# Shaping a nanobody against a blue copper protein

The target is a blue (type 1) copper domain-containing protein from Pseudomonadota, and its sequence may represent a single domain.

Target sequence: MTRRSWVALAATLAMGLVGGQAQARPAVVKVSLWDRGAMSMAMLERGPMMGMEAGHMPNGPMGISVSTATVPAGDVTFNVTNDSTVMEHEMVVSPVKDERTPLPYNKAAQKVDEDAAGHLGEVAELAQGQKGSLTLSMKPGRYVLYCNIAGHYALGMWTLLTVK

Starting nanobody: QVQLQESGGGLVQAGGSLRLSCAASAAISSIFLVGWYRQAPGKERAAAAAALLGGGTLAADSVKGRFTISRDNAKNTVYLQMNSLKPEDTAVYYCAALLSVWDREKYWGQGTQVTVSS

Predicted starting complex, target first:
């Protein structure tokens, strides 16, 4: 006749620390696309501002401001607002080979050659006050954020981002 | 090279409206900036409004809300709609074009007189 042995399973809870690597939250970069409206007419006569050192010029006719210029590698979310009251703007992301050299530029179209520069993603044209979002999986390196509406990159509408 | 031809100037009473036109000899879809400057008696020429390639318009504070600039690429023409005109808007109005952001000098039209009587 069958005997049922009660084996007390001491479940050693191996508390496997699911000490999995805590995934860092995706970095968030708030991005403002801006211009100076009527003052831009006088500033347009200063000539090209392409290939200038990091950041936008404080007194330039237009630019891109970021909440942080350095983020960890991995997923990076750009929350973009067009803060202009007068123009559409966009944000394109390209890698940087030499921070002091302008991106490959098509003078006839008055735009960056996005294919030659490397197009990693964009927030397409935003009307005044509109918002957009972009998430990229980014490797360590240097990157440029720029507006590729005709003429805007040349007027200094760009900024650098470091991913480490 | 681009040639610019203004039209639409004239005499108008204060509070009235005028529309200026600037016809370009080249496609304005390839011109970086087409704009309007004005020179009042005894004053230096000053920017009034501009239309940029790729969209966007600019206006000086003195005309903001009263003057509206627009492009018609199909007609190669830029318009300045001037509303709520004041005697201080009396000036010669010049169309100007900056072909590219690298250029230092603008091409200019001949000017058109706008006179606003009280």

The site combines a methionine-rich stretch, including the target's Met41 and Leu44, with loops around Met87, Gln110 and Ala150. Numbering runs sequentially along each chain, without an antibody scheme. Every structure and outcome here is computed, so even plausible effects on binding remain unmeasured predictions.

Each mutant is built on and compared with the best design so far, the incumbent. Substitutions are always in the binder, and the residues they contact are the target's.

## 1. Gly56Ile

Q: The binder's Gly56, in CDR2, grazes the target's Val86 and Met87. What does Gly56Ile do?

A: It is disfavored by the calculation. The mutant has no reliable docked position, so any explanation is tentative: a branched side chain may crowd this spot or restrict the loop.

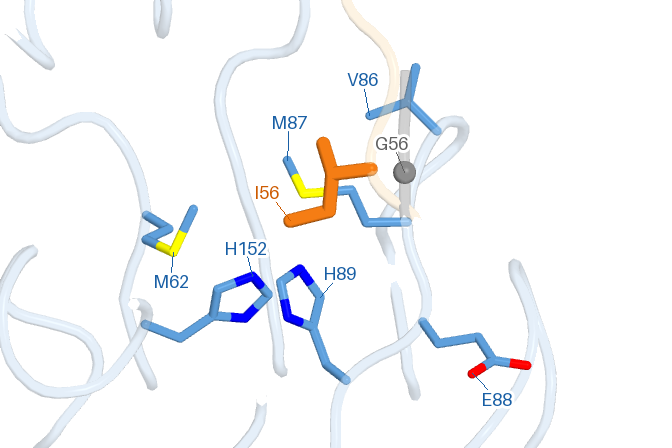
Gly56Ile laid onto the earlier pose near Val86 and Met87, with the old side chain gray, the new one orange and target residues blue. Throughout, dashed lines are the polar contacts of just the one model drawn; the text follows the consensus of the predictions, so the two can differ.

## 2. Gly56Tyr and Arg104Ile

Q: Gly56 lies at the edge of Val86 and Met87, while CDR3's Arg104 brushes the target's Pro48. How do Gly56Tyr and Arg104Ile fare together?

A: The calculation strongly disfavors them, and again the binder cannot be placed with confidence. Bulk at position 56 is a plausible cause, but removing arginine's charge could also matter.

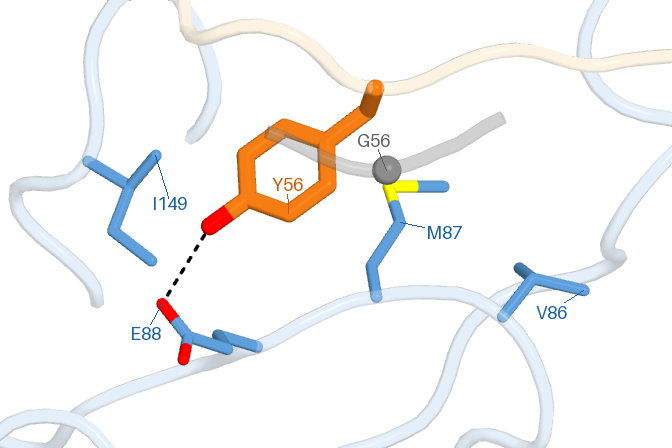
Gly56Tyr near the target's Val86, Met87 and Glu88.

## 3. Leu52Gln

Q: Leu52 in CDR2 rests against the target's Met87. What happens with Leu52Gln?

A: This substitution is disfavored, and the starting design remains the incumbent. No dependable pose emerges. A polar amide is probably a poorer partner than leucine for methionine's greasy side chain.

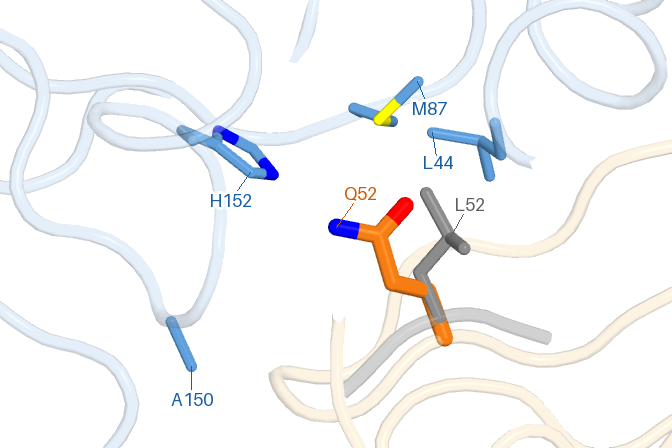
Leu52Gln with the target's Leu44, Met87, Ala150 and His152.

## 4. Ser100Asn

Q: Ser100 in CDR3 makes only glancing contact with the target's Gln110. How does Ser100Asn compare?

A: The calculation favors it, making this mutant the incumbent. Asn100 still only skims Gln110, while the binder's Leu58 loses contact with Ser40 and its Trp102 with Met50. These contacts do not explain the gain.

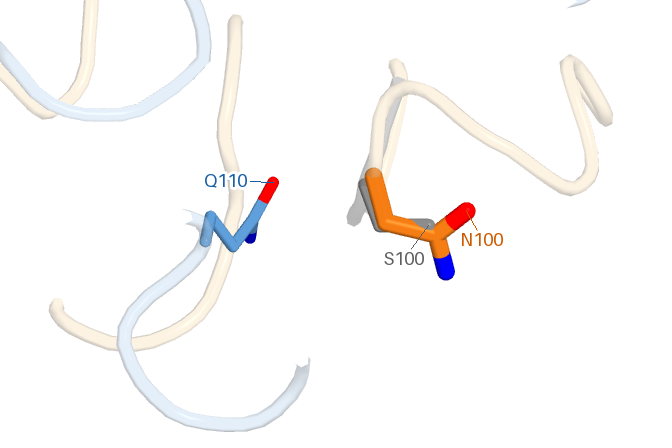
Ser100Asn beside the target's Gln110.

## 5. Ala50Leu

Q: The binder's Ala50, in CDR2, sits against the target's Met41. What is the effect of Ala50Leu?

A: Leucine is favored and joins Asn100 in the incumbent. It keeps the Met41 contact, although the binder's framework residue Ala47 loses its own. The larger hydrophobic side chain probably covers the methionine more fully.

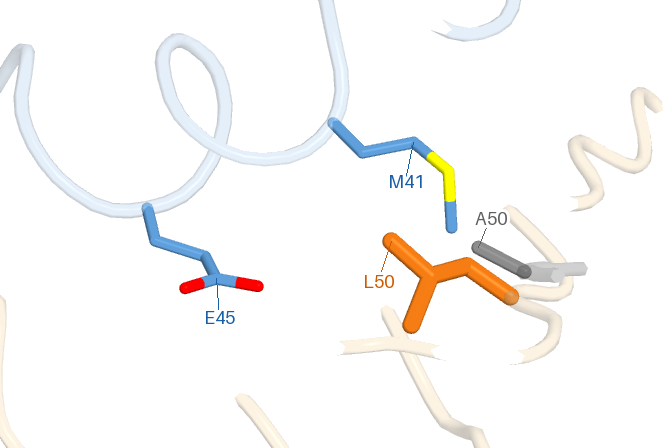
Ala50Leu with the target's Met41 and Glu45.

## 6. Leu53Pro, Gly56Asp and Leu98Ile

Q: The binder's Leu53 contacts Gln110 and Ala150, Gly56 grazes Met87, and Leu98 grazes Leu44. What comes of combining Leu53Pro, Gly56Asp and Leu98Ile?

A: The trio is heavily disfavored by the calculation. Pro53 adds contact with Gly151, and Asp56 meets Met87 and hydrogen-bonds to His152, while Ile98 has no lasting partner. However, hydrogen bonds from the binder's Tyr37 to Glu45 and its Leu99 backbone to Gln110 disappear. Those losses may outweigh the additions, though no single substitution can be blamed.

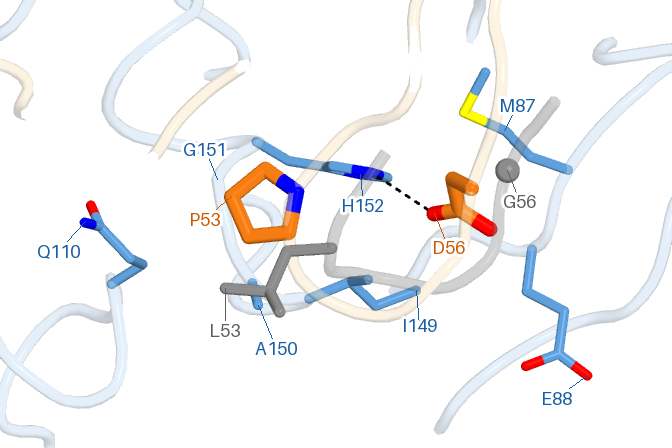
Leu53Pro and Gly56Asp near the target's Met87, Gln110, Ala150 and His152.

## 7. Leu50Ala and Leu53Arg

Q: The binder's Leu50 lies against Met41, and its Leu53 against Gln110 and Ala150. How does Leu50Ala with Leu53Arg perform?

A: The pair is strongly disfavored. Ala50 still touches Met41, and Arg53 retains Ala150 while hydrogen-bonding to the backbone of Ala108. The pose shifts, and the binder's Ser30 loses its backbone hydrogen bond to Gln110. Undoing the earlier gain at position 50 probably contributes, leaving arginine's share uncertain.

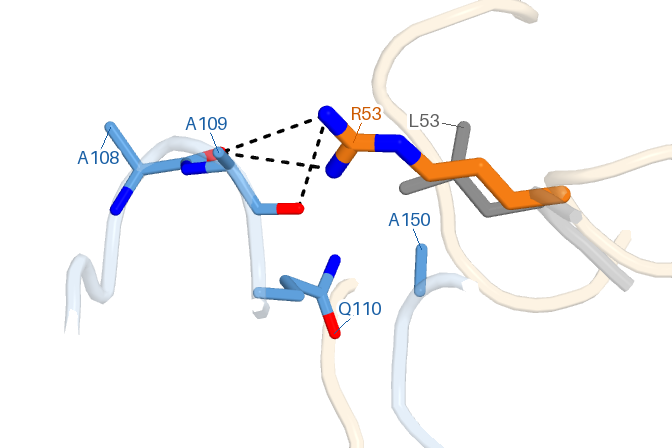
Leu53Arg with the target's Ala108, Gln110 and Ala150.

## 8. Gly54Ser

Q: Gly54 in CDR2 lightly touches the target's Ile149 and Ala150. What does Gly54Ser change?

A: Small as it is, the substitution is disfavored by a wide margin. Ser54 does settle against Ile149, so lack of contact is not the explanation. The loop may need a backbone shape or close approach that glycine permits most easily.

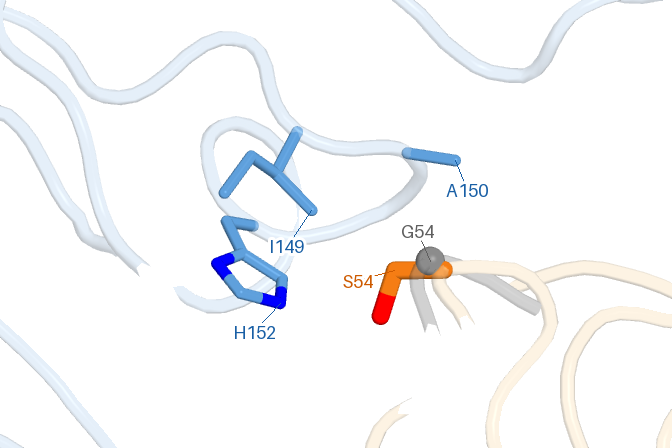
Gly54Ser beside the target's Ile149, Ala150 and His152.

## 9. Leu58Tyr and Leu98Tyr

Q: The binder's Leu58 spans Gly37, Met41, Val86 and Met87, whereas Leu98 just reaches Leu44. What follows from Leu58Tyr and Leu98Tyr?

A: The calculation strongly disfavors this mutant. Tyr98 meets Glu45, Gly47 and Pro48 and hydrogen-bonds to the Glu45 backbone. Tyr58 touches Ala38 and Met41 but gives up Gly37, Val86 and Met87. Losing leucine's bridge between two parts of the site may be the cost, although neither substitution is tested alone.

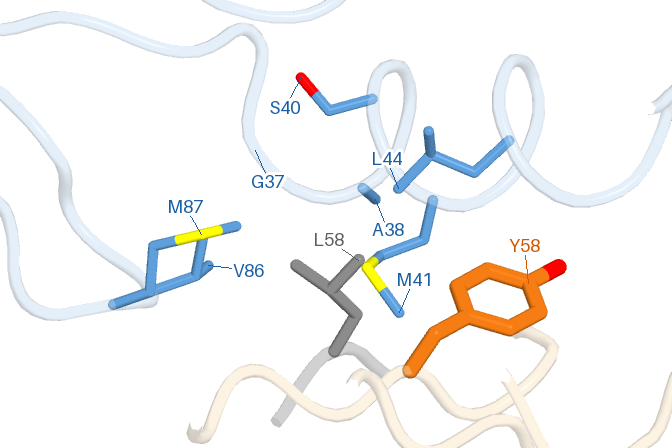
Leu58Tyr among the target's Gly37, Ala38, Met41, Val86 and Met87.

## 10. Gly54Leu and Gly56Arg

Q: The binder's Gly54 skims Ile149 and Ala150, and its Gly56 skims Met87. How are Gly54Leu and Gly56Arg judged?

A: They are sharply disfavored. The binder adopts a different pose, in which neither new side chain holds a consistent contact. Large residues at both positions may be incompatible with the way CDR2 originally sits.

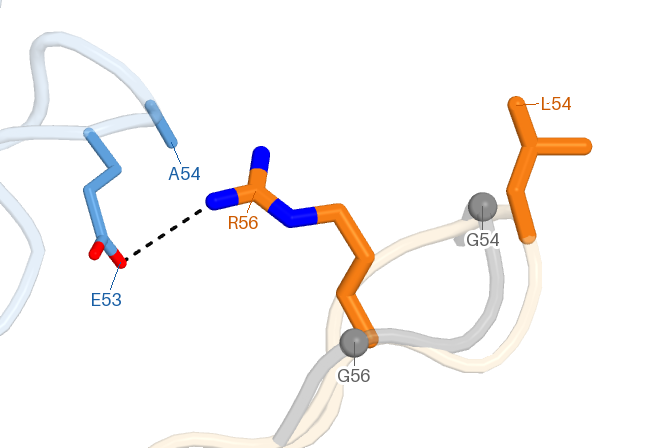
Gly56Arg and Gly54Leu with the target's Glu53 and Ala54, the old binder laid onto the new pose.

## 11. Gly54Arg

Q: With Gly54 at the fringe of the target's Ile149 and Ala150, what does Gly54Arg do alone?

A: Arginine is strongly disfavored by the calculation, which finds no trustworthy placement for the binder. Since even serine is costly here, losing glycine may matter more than gaining a charge.

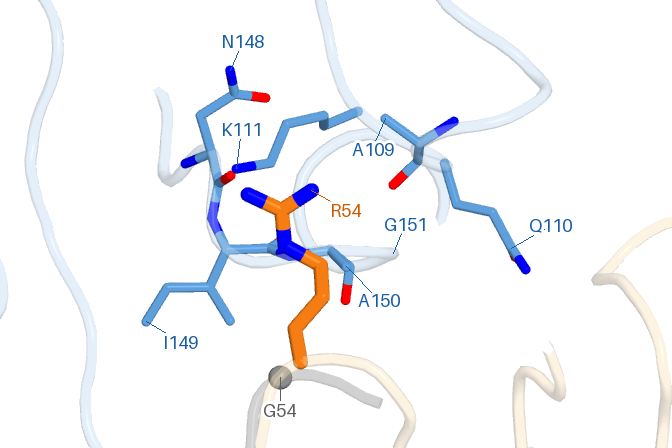
Gly54Arg laid onto the earlier pose, near the target's Gln110, Ile149 and Ala150.

## 12. Gly54Asp

Q: Gly54Asp puts a short acidic side chain at the same light contact with Ile149 and Ala150. What is the result?

A: It too is heavily disfavored, so the incumbent still carries only Ala50Leu and Ser100Asn. The binder docks differently, and Asp54 finds no stable partner. Polar, basic and acidic single replacements all lose, suggesting a need for glycine's small size or flexibility.

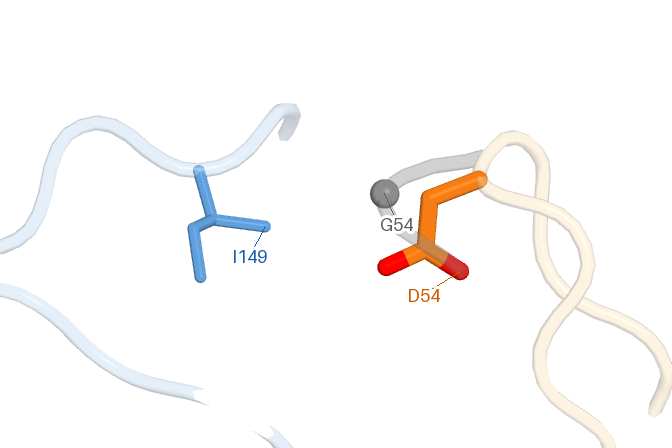
Gly54Asp near the target's Ile149.

## 13. Leu98Lys and Trp102Phe

Q: In CDR3, Leu98 brushes the target's Leu44, and Trp102 lies against Tyr105, Lys107 and Gln110. Where do Leu98Lys and Trp102Phe lead?

A: The pair is favored by the calculation, and both enter the incumbent. Lys98 has no persistent contact, while Phe102 meets the target's Met52, Tyr105 and Ala154. The binder's Asn100 now presses against Gln110 and hydrogen-bonds to the Lys107 backbone. Its Val101 gains Gly151, though Leu53 loses Gln110. The smaller ring may let CDR3 seat more closely, but the credit belongs to the pair.

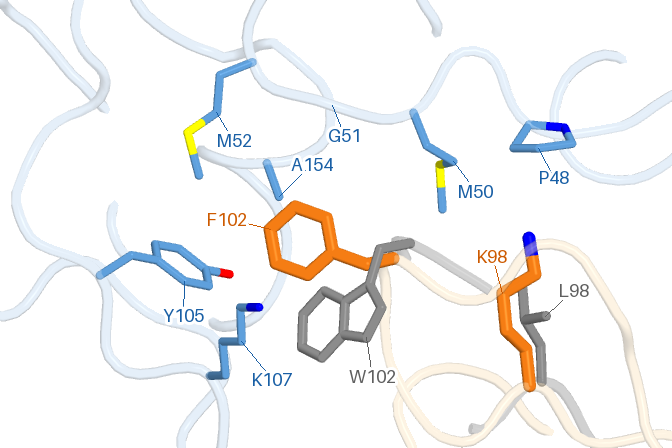
Trp102Phe and Leu98Lys with the target's Pro48, Met52, Tyr105, Lys107 and Ala154.

## 14. Leu58Val and Val101Ile

Q: The binder's Leu58 contacts Gly37, Ser40, Met41, Val86 and Met87. Its Val101 touches Gly151, Ala154 and Leu155, with a backbone hydrogen bond to Gln110. How do Leu58Val and Val101Ile compare?

A: Although conservative, they are strongly disfavored. Val58 meets Met39, Met41 and Leu44 but no longer reaches Val86 or Met87. Ile101 keeps the hydrogen bond and trades Gly151 for Gly47 and Pro48, while the binder's Phe102 exchanges Met52 and Ala154 for Met50. As with tyrosine, the lost bridge at position 58 is a suspect, though the CDR3 rearrangement could also count.

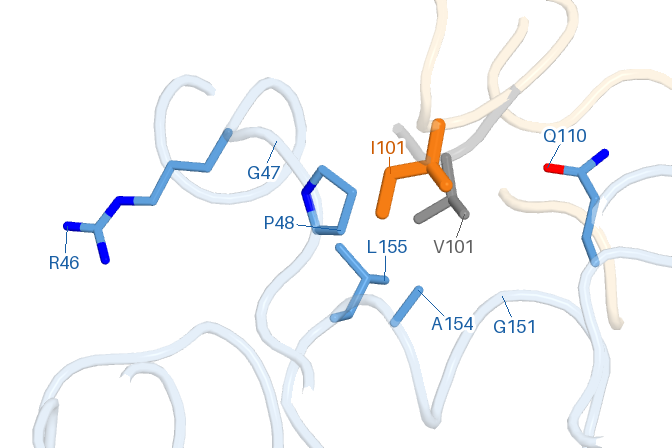
Val101Ile among the target's Gly47, Pro48, Gln110, Ala154 and Leu155.

## 15. Leu53Ile and Lys106Ala

Q: The binder's Leu53 rests on Ala150, and its Lys106 now only grazes Glu45. What do Leu53Ile and Lys106Ala do?

A: The calculation disfavors them, and the incumbent stays. Ile53 touches both Gln110 and Ala150, while Ala106 makes no regular contact. The pose shifts, with the binder's Leu58 losing Gly37 and Val86 and its Val101 losing Gly151. New contacts, including binder Phe32 with Gln110, apparently do not compensate.

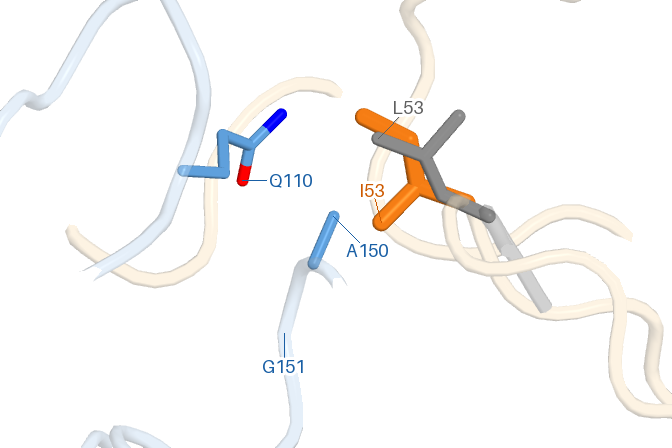
Leu53Ile beside the target's Gln110, Ala150 and Gly151.

## 16. Leu33Trp, Leu53Ile and Lys106Ala

Q: Leu33 in CDR1 sits against the target's Leu44. With Leu53 again starting on Ala150 and Lys106 near Glu45, what happens when Leu33Trp accompanies Leu53Ile and Lys106Ala?

A: This combination is favored by the calculation and becomes the incumbent. Trp33 keeps the Leu44 contact and hydrogen-bonds to that residue's backbone, while Ile53 and Ala106 behave as before. The binder's Gly54 gains a backbone-to-backbone hydrogen bond with Ala150, and Lys98 bonds to the Arg46 backbone, though Val101 and Phe102 shed some contacts.

Only Leu33Trp separates this mutant from the previous one, so it earns the credit in this background. Its indole probably suits the spot by offering both a broad hydrophobic face and a hydrogen-bond donor.

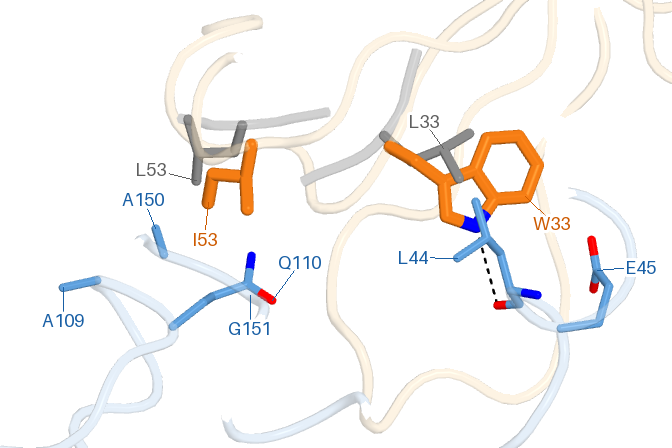
Leu53Ile and Leu33Trp with the target's Leu44, Glu45, Gln110 and Ala150.

## What this target wants

The best design overall is mutant 16, carrying Leu33Trp, Ala50Leu, Leu53Ile, Leu98Lys, Ser100Asn, Trp102Phe and Lys106Ala. The calculation strongly favors it over the start and models its interface confidently.

Final nanobody: QVQLQESGGGLVQAGGSLRLSCAASAAISSIFWVGWYRQAPGKERAAAALALIGGGTLAADSVKGRFTISRDNAKNTVYLQMNSLKPEDTAVYYCAAKLNVFDREAYWGQGTQVTVSS

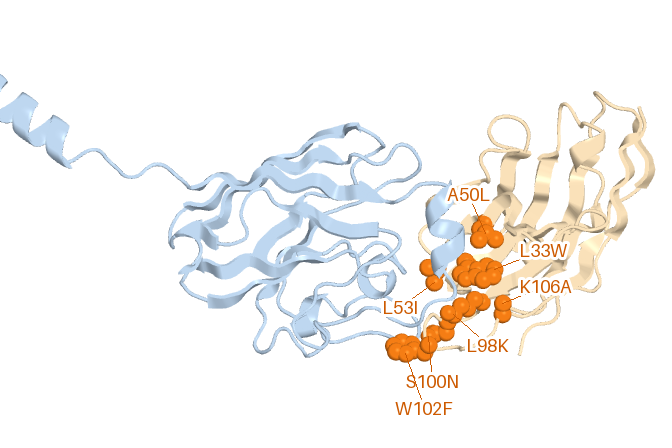
The final complex, with the target pale blue, the binder pale orange and side chains that differ from the start as orange spheres.

The predictions favor hydrophobic cover for the target's Met41, Leu44 and Met87. The binder supplies it with leucine at position 50 for Met41, at 52 for Met87 and at 58 for both, plus tryptophan at 33 for Leu44.

The target's Gln110 is the modelled polar hub, hydrogen-bonding to the backbones of the binder's Ser30, Leu99 and Val101. The binder's Phe32 and Ile53 lie against it, as does Asn100, which also bonds to the target's Lys107 backbone. Phenylalanine at binder position 102, favored together with Lys98, fits against the target's Pro48, Met50, Tyr105 and Lys107.

The predictions argue against replacing the binder's Gly54 or Gly56 and against a polar residue at 52. Less directly, they discourage resizing Leu58 or putting proline or arginine at 53. They also caution against adding a hydrogen bond at the expense of existing contacts.